The target, a bacterial DUF4265 domain-containing protein: MKMKKLFLNLEVIDGYPPVSMESIWAEVTEEGYLKINNIPFYSKEISLGDIVSGIQTEENYLFYDKTIIHSQNSTLRIIFFNENQKFKDKILTKLIDLGCEYEAFNVNFYAINIPIQVDIEDIYLFLDEFVETDDLDYDTGYLAQ

The starting design, a 90-residue minibinder: MEEIRKFIKELIKESKEYIKENNNDFDMKSKLKKEFKKFSKEELEKMLEVLKELQKEAEKELKEKGGRMSLELSIIMDMIELVEEELEKR

Modelled complex:
Amino acid sequence: MKMKKLFLNLEVIDGYPPVSMESIWAEVTEEGYLKINNIPFYSKEISLGDIVSGIQTEENYLFYDKTIIHSQNSTLRIIFFNENQKFKDKILTKLIDLGCEYEAFNVNFYAINIPIQVDIEDIYLFLDEFVETDDLDYDTGYLAQ
Amino acid sequence: MEEIRKFIKELIKESKEYIKENNNDFDMKSKLKKEFKKFSKEELEKMLEVLKELQKEAEKELKEKGGRMSLELSIIMDMIELVEEELEKR
Repeated sequence: MKMKKLFLNLEVIDGYPPVSMESIWAEVTEEGYLKINNIPFYSKEISLGDIVSGIQTEENYLFYDKTIIHSQNSTLRIIFFNENQKFKDKILTKLIDLGCEYEAFNVNFYAINIPIQVDIEDIYLFLDEFVETDDLDYDTGYLAQ
Repeated sequence: MEEIRKFIKELIKESKEYIKENNNDFDMKSKLKKEFKKFSKEELEKMLEVLKELQKEAEKELKEKGGRMSLELSIIMDMIELVEEELEKR
């Protein structure tokens, strides 16, 4: 149950993502690898539960090296344009009911974990209605499906 | 103990504001590391107790909401790591 903060370098293209680095908490495994314990907000390479290696640099900075085992989880990111709290709660509750998990970056930006047993097409179908109305948009991270 | 708890809560609030304005977790962690170096071993031990209490409270709140992580919990975990590292040096 030992947790370490892992930093990931991000490829910034045309100003996105708006940062060159993301941090993620990981659990140290018995073998000395790192099991990803956050849903990434920007990375396209990893998802929650992935087993990865890290490279220790100076003064407690641990950087992502490579993925050892993918967890078969997929990642989406949602940005809400409709800031009504009841609307946002409705969307997030439905995602939970469908079998997903989420983490908040802020009140309008969320990362969503989609386990392999949840058909990602059902998630797209649900969200697309609200993209059409400009209530939200979404983007993909690492996709295992 | 009340003074330490108040200090820690204020530091968490300032760190949240820093992250929201700058989106630079690496730099925030570096600033916190310098801050914790200013305190005695005894003070750091008391801060660690407070931080662990706050961690449990934040984890409970997250579980009730269905989320996996919050900015507040992440900052508390950063502080715990930094305080433990500093104590190990003493």

The site lies mostly on the target's strands, with aromatic residues (F7, W25, Y61, F63), lysines (K4, K5) and glutamates (E101, E103). The binder meets it chiefly through helices 2 and 4 and the loop before helix 4. Every structure and binding outcome here is a computer prediction, not a measurement. Each round changes the reference, the best binder so far.

Problem 1. Binder K29, in helix 2, grazes target K5, N60 and Y61, and loop residue G66 grazes target Y102. Does changing K to F at position 29 and G to F at 66 enhance affinity?

Solution. Yes, predicted affinity is enhanced, and both changes are kept. F29 packs against target K5, F7 and Y61, while F66 finds no lasting partner. An aromatic ring plausibly suits this patch better than a positive charge, though neither change is tested alone.

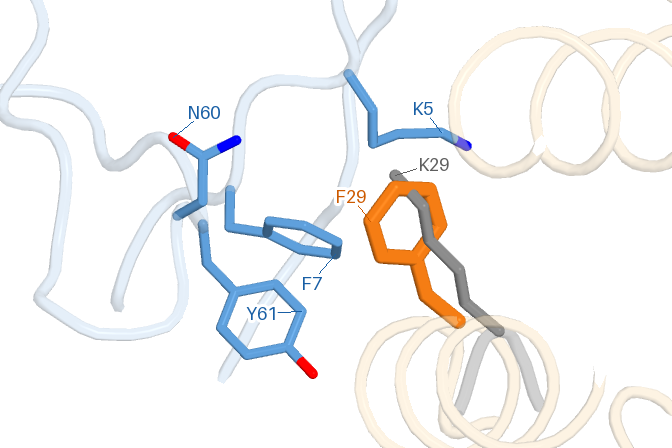
K to F at binder position 29, with the old side chain gray, the new one orange, and target K5, F7, N60 and Y61 blue. Here and below, any dashes link polar atoms that lie close in one sampled model; the text follows the consensus of the predictions, so the two can differ.

Problem 2. Binder R68, in the loop, lies against target E101 and E103, forming a salt bridge with E101. E85, in helix 4, hydrogen-bonds to target N60. With R to N at position 68 and E to Q at 85, how would affinity compare?

Solution. Predicted affinity is much lower than the reference's. N68 has no steady contact, and Q85 only brushes N60. The likely cause is losing a long, positive side chain beside the glutamates.

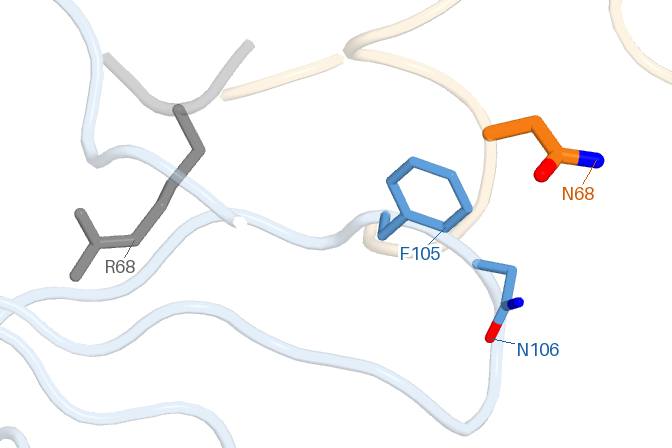
R to N at position 68, with the old binder overlaid on the new pose near target F105 and N106.

Problem 3. Binder E85 bonds to target N60, while K89, further along helix 4, has no steady partner. Do E to D at position 85 and K to A at 89 cost any binding?

Solution. No, predicted binding gains, and this becomes the reference. D85 grazes target K2 and K4, A89 stays free, and binder E81 now rests against K4. Less positive charge near those lysines may help, but the contacts do not settle it.

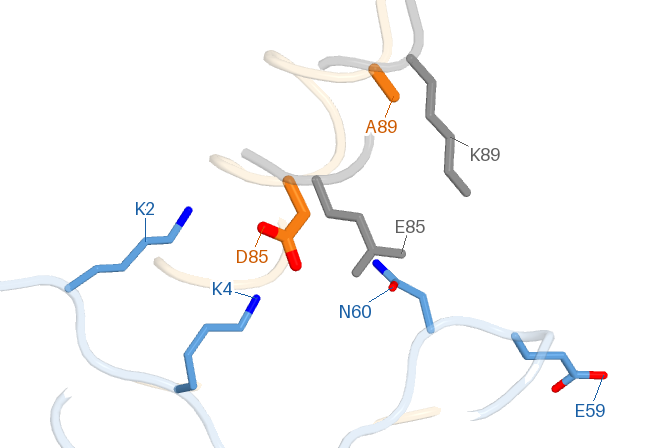
E to D at position 85 and K to A at 89, with target K2, K4, E59 and N60.

Problem 4. Binder N23, in a loop, touches target V19, and F29 covers target K5, F7 and Y61. Would N to L at position 23 and F to L at 29 make the binder better?

Solution. Probably not; it looks far worse in the prediction. L23 adds target F105, but L29 keeps only F7, and binder S30 and K33 lose Y61. Leucine may be too small to replace the ring.

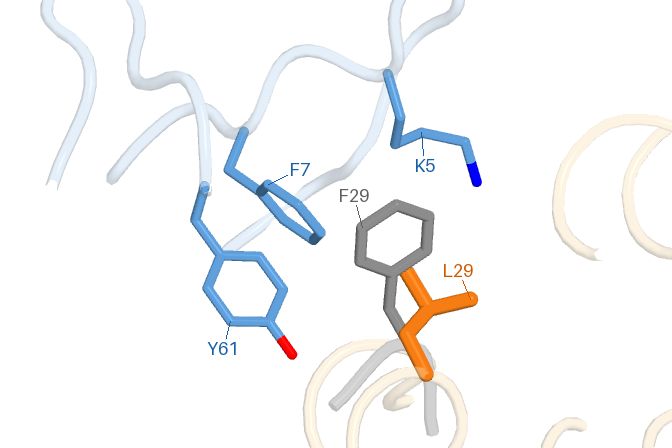
F to L at position 29, with target K5, F7 and Y61.

Problem 5. Binder M69, in the loop, rests on target E103. Would M to T at position 69 make binding worse or better?

Solution. Worse, as modelled. T69 still touches E103, so the contacts offer no clear explanation.

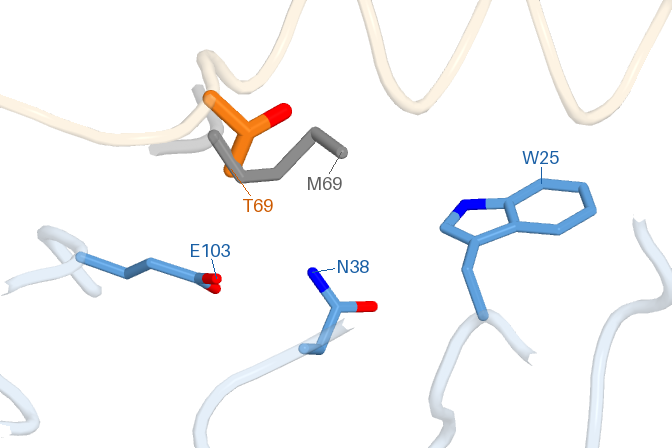
M to T at position 69, with target W25, N38 and E103.

Problem 6. Binder K33, in helix 2, hydrogen-bonds to the backbone of target E59 and leans on Y61. How does K to Q at position 33 look for binding?

Solution. Unremarkable, with predicted binding about the same, so K33 stays. Q33 keeps both contacts and adds a hydrogen bond to Y61. A long hydrogen-bond donor seems sufficient, charged or not.

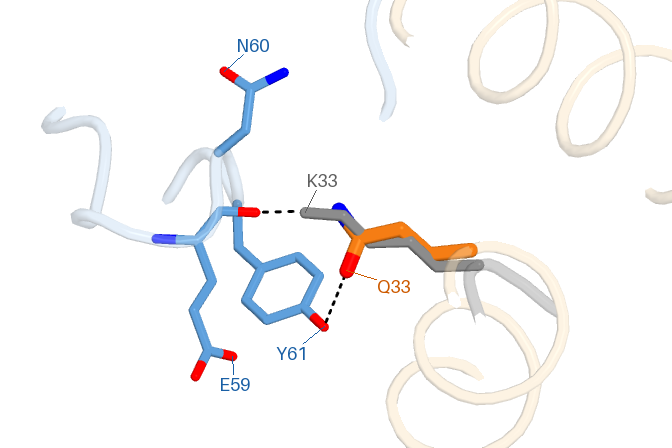
K to Q at position 33, with target E59, N60 and Y61.

Problem 7. Binder F26, in helix 2, nestles among target F7, M21, Y61 and F63. Does F to W at position 26 enhance affinity?

Solution. No, predicted affinity is sharply diminished. W26 keeps the same partners, but binder D25 stops packing on target S23, and binder K33 leaves Y61. The larger ring may unseat the helix.

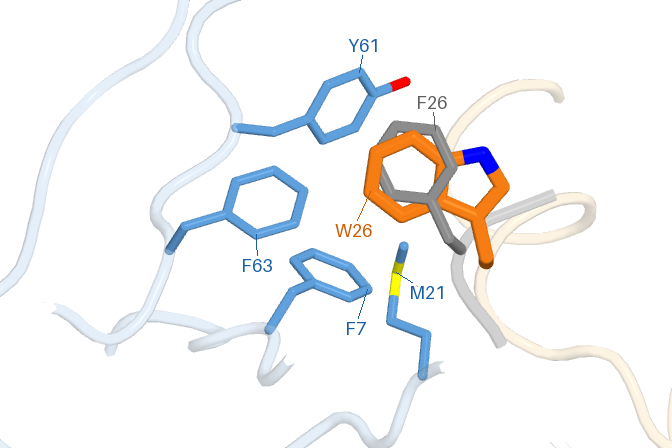
F to W at position 26, with target F7, M21, Y61 and F63.

Problem 8. Imagine M to I at position 69, where the binder's methionine touches target E103. How would affinity compare?

Solution. Computed affinity is lower than the reference's, although I69 also reaches E103. Being hydrophobic is apparently not enough.

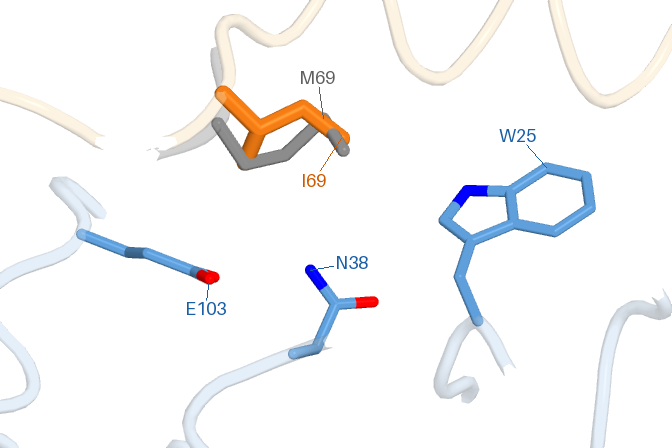
M to I at position 69, with target W25, N38 and E103.

Problem 9. Binder F66 grazes target Y102. E81, in helix 4, forms a salt bridge with target K4, hydrogen-bonds to the K5 backbone and touches W25. Do F to L at position 66 and E to R at 81 cost any binding?

Solution. Yes, much predicted binding is lost. L66 meets target I96, while R81 retains only W25, and binder S74 loses its hydrogen bond to that residue. Putting a positive charge beside the target's lysines is the likely fault.

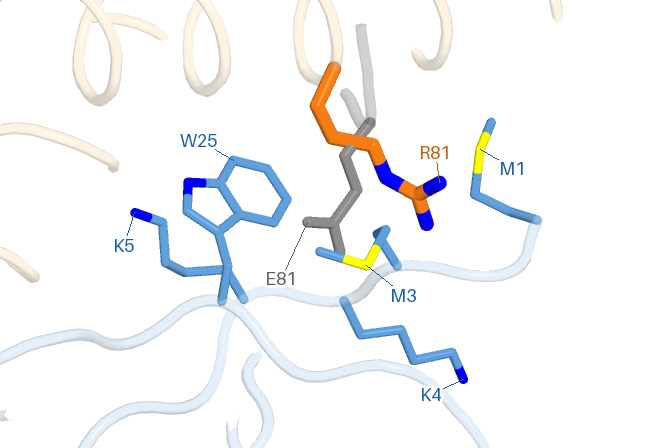
E to R at position 81, with target M1, M3, K4, K5 and W25.

Problem 10. Binder F26 fills the target's hydrophobic patch, and S30, a helical turn away, hydrogen-bonds to target Y61. Would F to A at position 26 and S to L at 30 improve the binder?

Solution. Probably not; the prediction is far worse. A26 loses target M21 and F63, L30 touches Y61 without the hydrogen bond, and binder F29 and K33 lose Y61. Either change could be loosening helix 2.

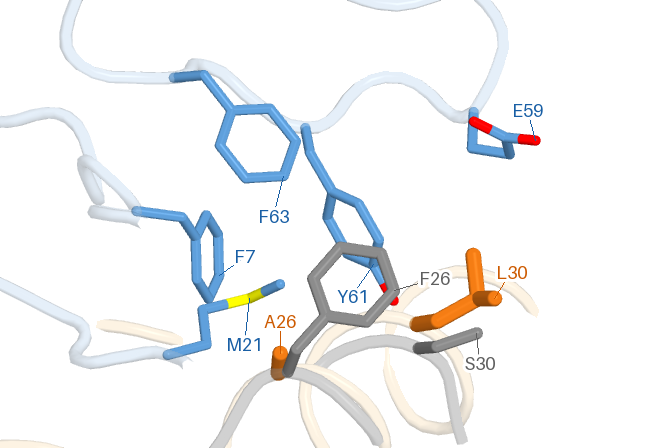
F to A at position 26 and S to L at 30, with target F7, M21, E59, Y61 and F63.

Problem 11. Binder F29 lies on target K5, F7 and Y61, and F66 skims target Y102. Would F to A at position 29 and F to K at 66 make binding worse or better?

Solution. Much worse, by prediction. A29 scarcely reaches Y61, and K66 has no stable partner. As in round 4, binder S30 and K33 lose Y61, suggesting that the ring at 29 steadies its neighbors.

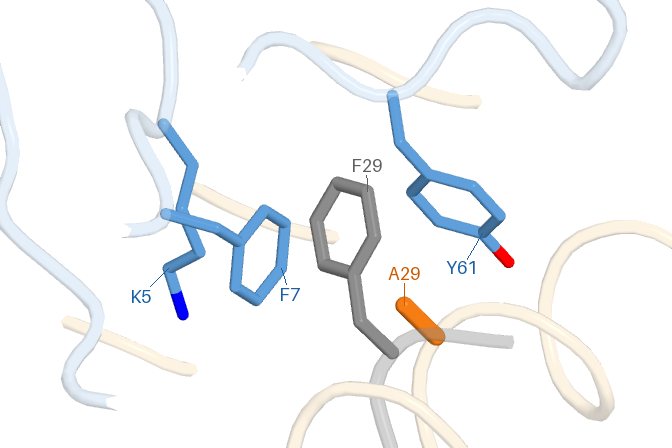
F to A at position 29, with target K5, F7 and Y61.

Problem 12. How does M to N at position 69, the binder residue resting on target E103, look for binding?

Solution. Poor; modelled binding deteriorates. N69 keeps the contact, as threonine and isoleucine do. All three are shorter than methionine, so reach or flexibility may matter.

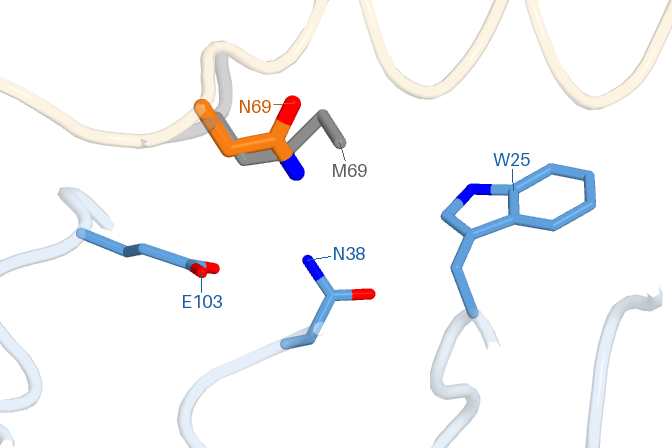
M to N at position 69, with target W25, N38 and E103.

Problem 13. Binder S74, in helix 4, hydrogen-bonds to target K5 and W25, while E81 engages target K4, K5 and W25. Do S to A at position 74 and E to L at 81 enhance affinity?

Solution. No, predicted affinity is greatly diminished. A74 just brushes W25, and L81 keeps only W25. Neither side chain can hydrogen-bond, which probably leaves the target's lysines poorly matched.

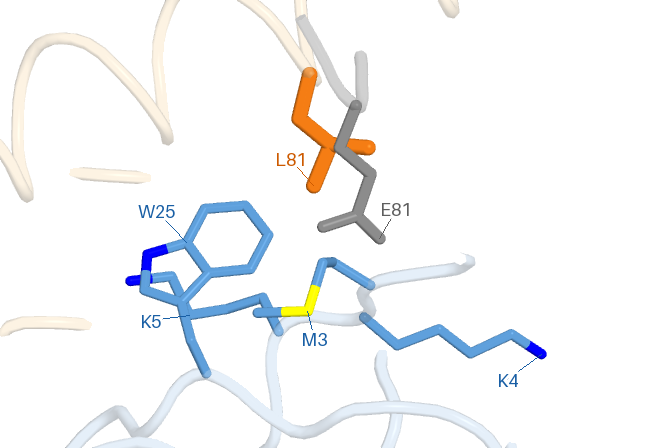
E to L at position 81, with target M3, K4, K5 and W25.

Problem 14. Binder F66 sits near target Y102, and E81 pairs with target K4. Imagine F to L at position 66 and E to K at 81. How would affinity compare?

Solution. It is predicted to be far lower. L66 grazes target I96 and Y102, and K81 touches only W25. Every replacement of E81 loses the K4 salt bridge and fares badly, which implicates the acid, although each comes with a second change.

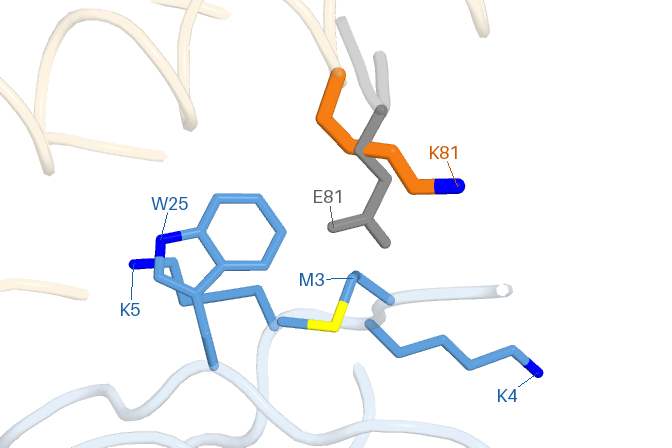
E to K at position 81, with target M3, K4, K5 and W25.

Problem 15. Binder S74 hydrogen-bonds to target K5 and W25. Does S to D at position 74 cost any binding?

Solution. No, it gains predicted binding and becomes the reference. D74 keeps the bond to W25 and forms a salt bridge with K5. The added charge pairing probably explains the gain.

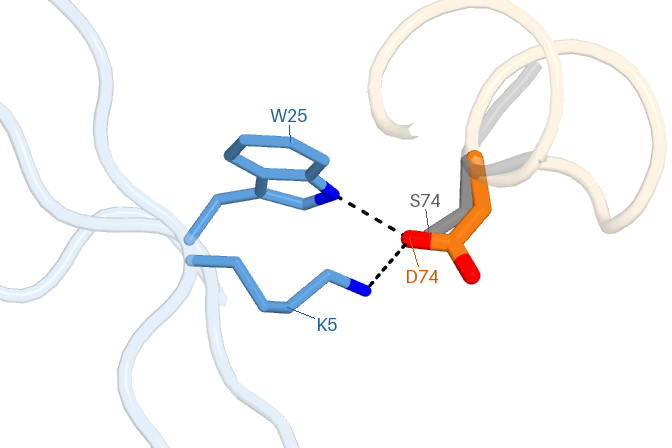
S to D at position 74, with target K5 and W25.

Problem 16. Binder M77, in helix 4, lies against target W25. Would M to A at position 77 make the binder better?

Solution. Probably not; modelled binding is far worse. A77 still touches W25, but a methyl group presumably covers much less of the ring.

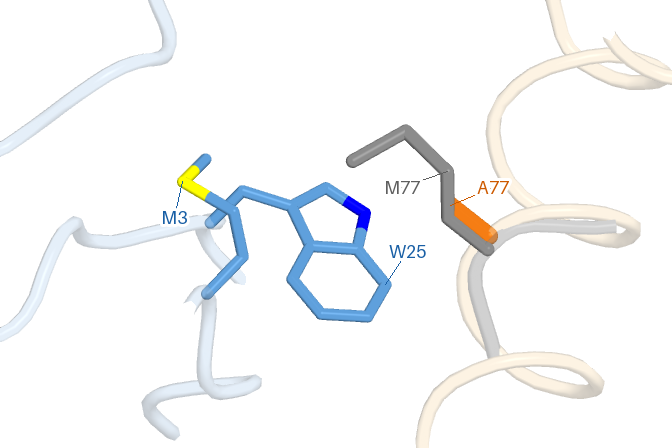
M to A at position 77, with target M3 and W25.

The best design comes from round 15 and carries F29, F66, D74, D85 and A89. It is predicted to bind far better than the start, with a confidently modelled interface.

Its sequence: MEEIRKFIKELIKESKEYIKENNNDFDMFSKLKKEFKKFSKEELEKMLEVLKELQKEAEKELKEKFGRMSLELDIIMDMIELVEDELEAR

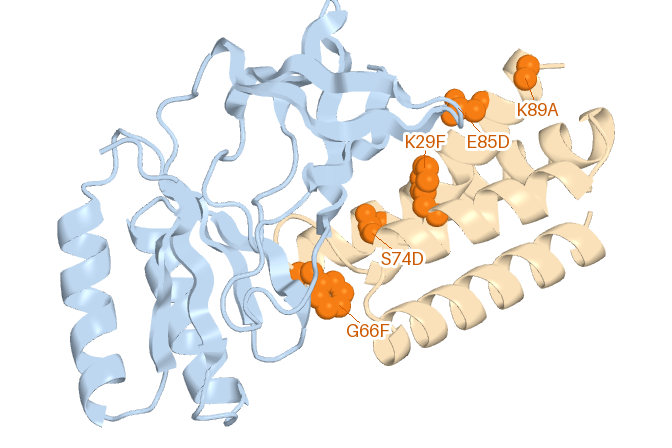
The final complex, with the target pale blue, the binder pale orange, and side chains that differ from the start as orange spheres.

For this target, the predictions favor phenylalanines at binder positions 26 and 29 against the patch around target F7 and Y61, supported by hydrogen bonds from S30 and from K or Q at 33. Along helix 4, they favor acids at 74, 78, 81 and 85 facing target K4 and K5, with M77 covering target W25. In the loop, they favor R68 beside target E101 and E103, followed by methionine at 69. Of these preferences, those at 26, 33, 69, 74 and 77 rest on single changes; the others rest on paired changes or, for D78, on contacts alone. The predictions argue against tryptophan at 26, smaller side chains at 26, 29, 68, 69 or 77, and a positive or hydrophobic residue at 81.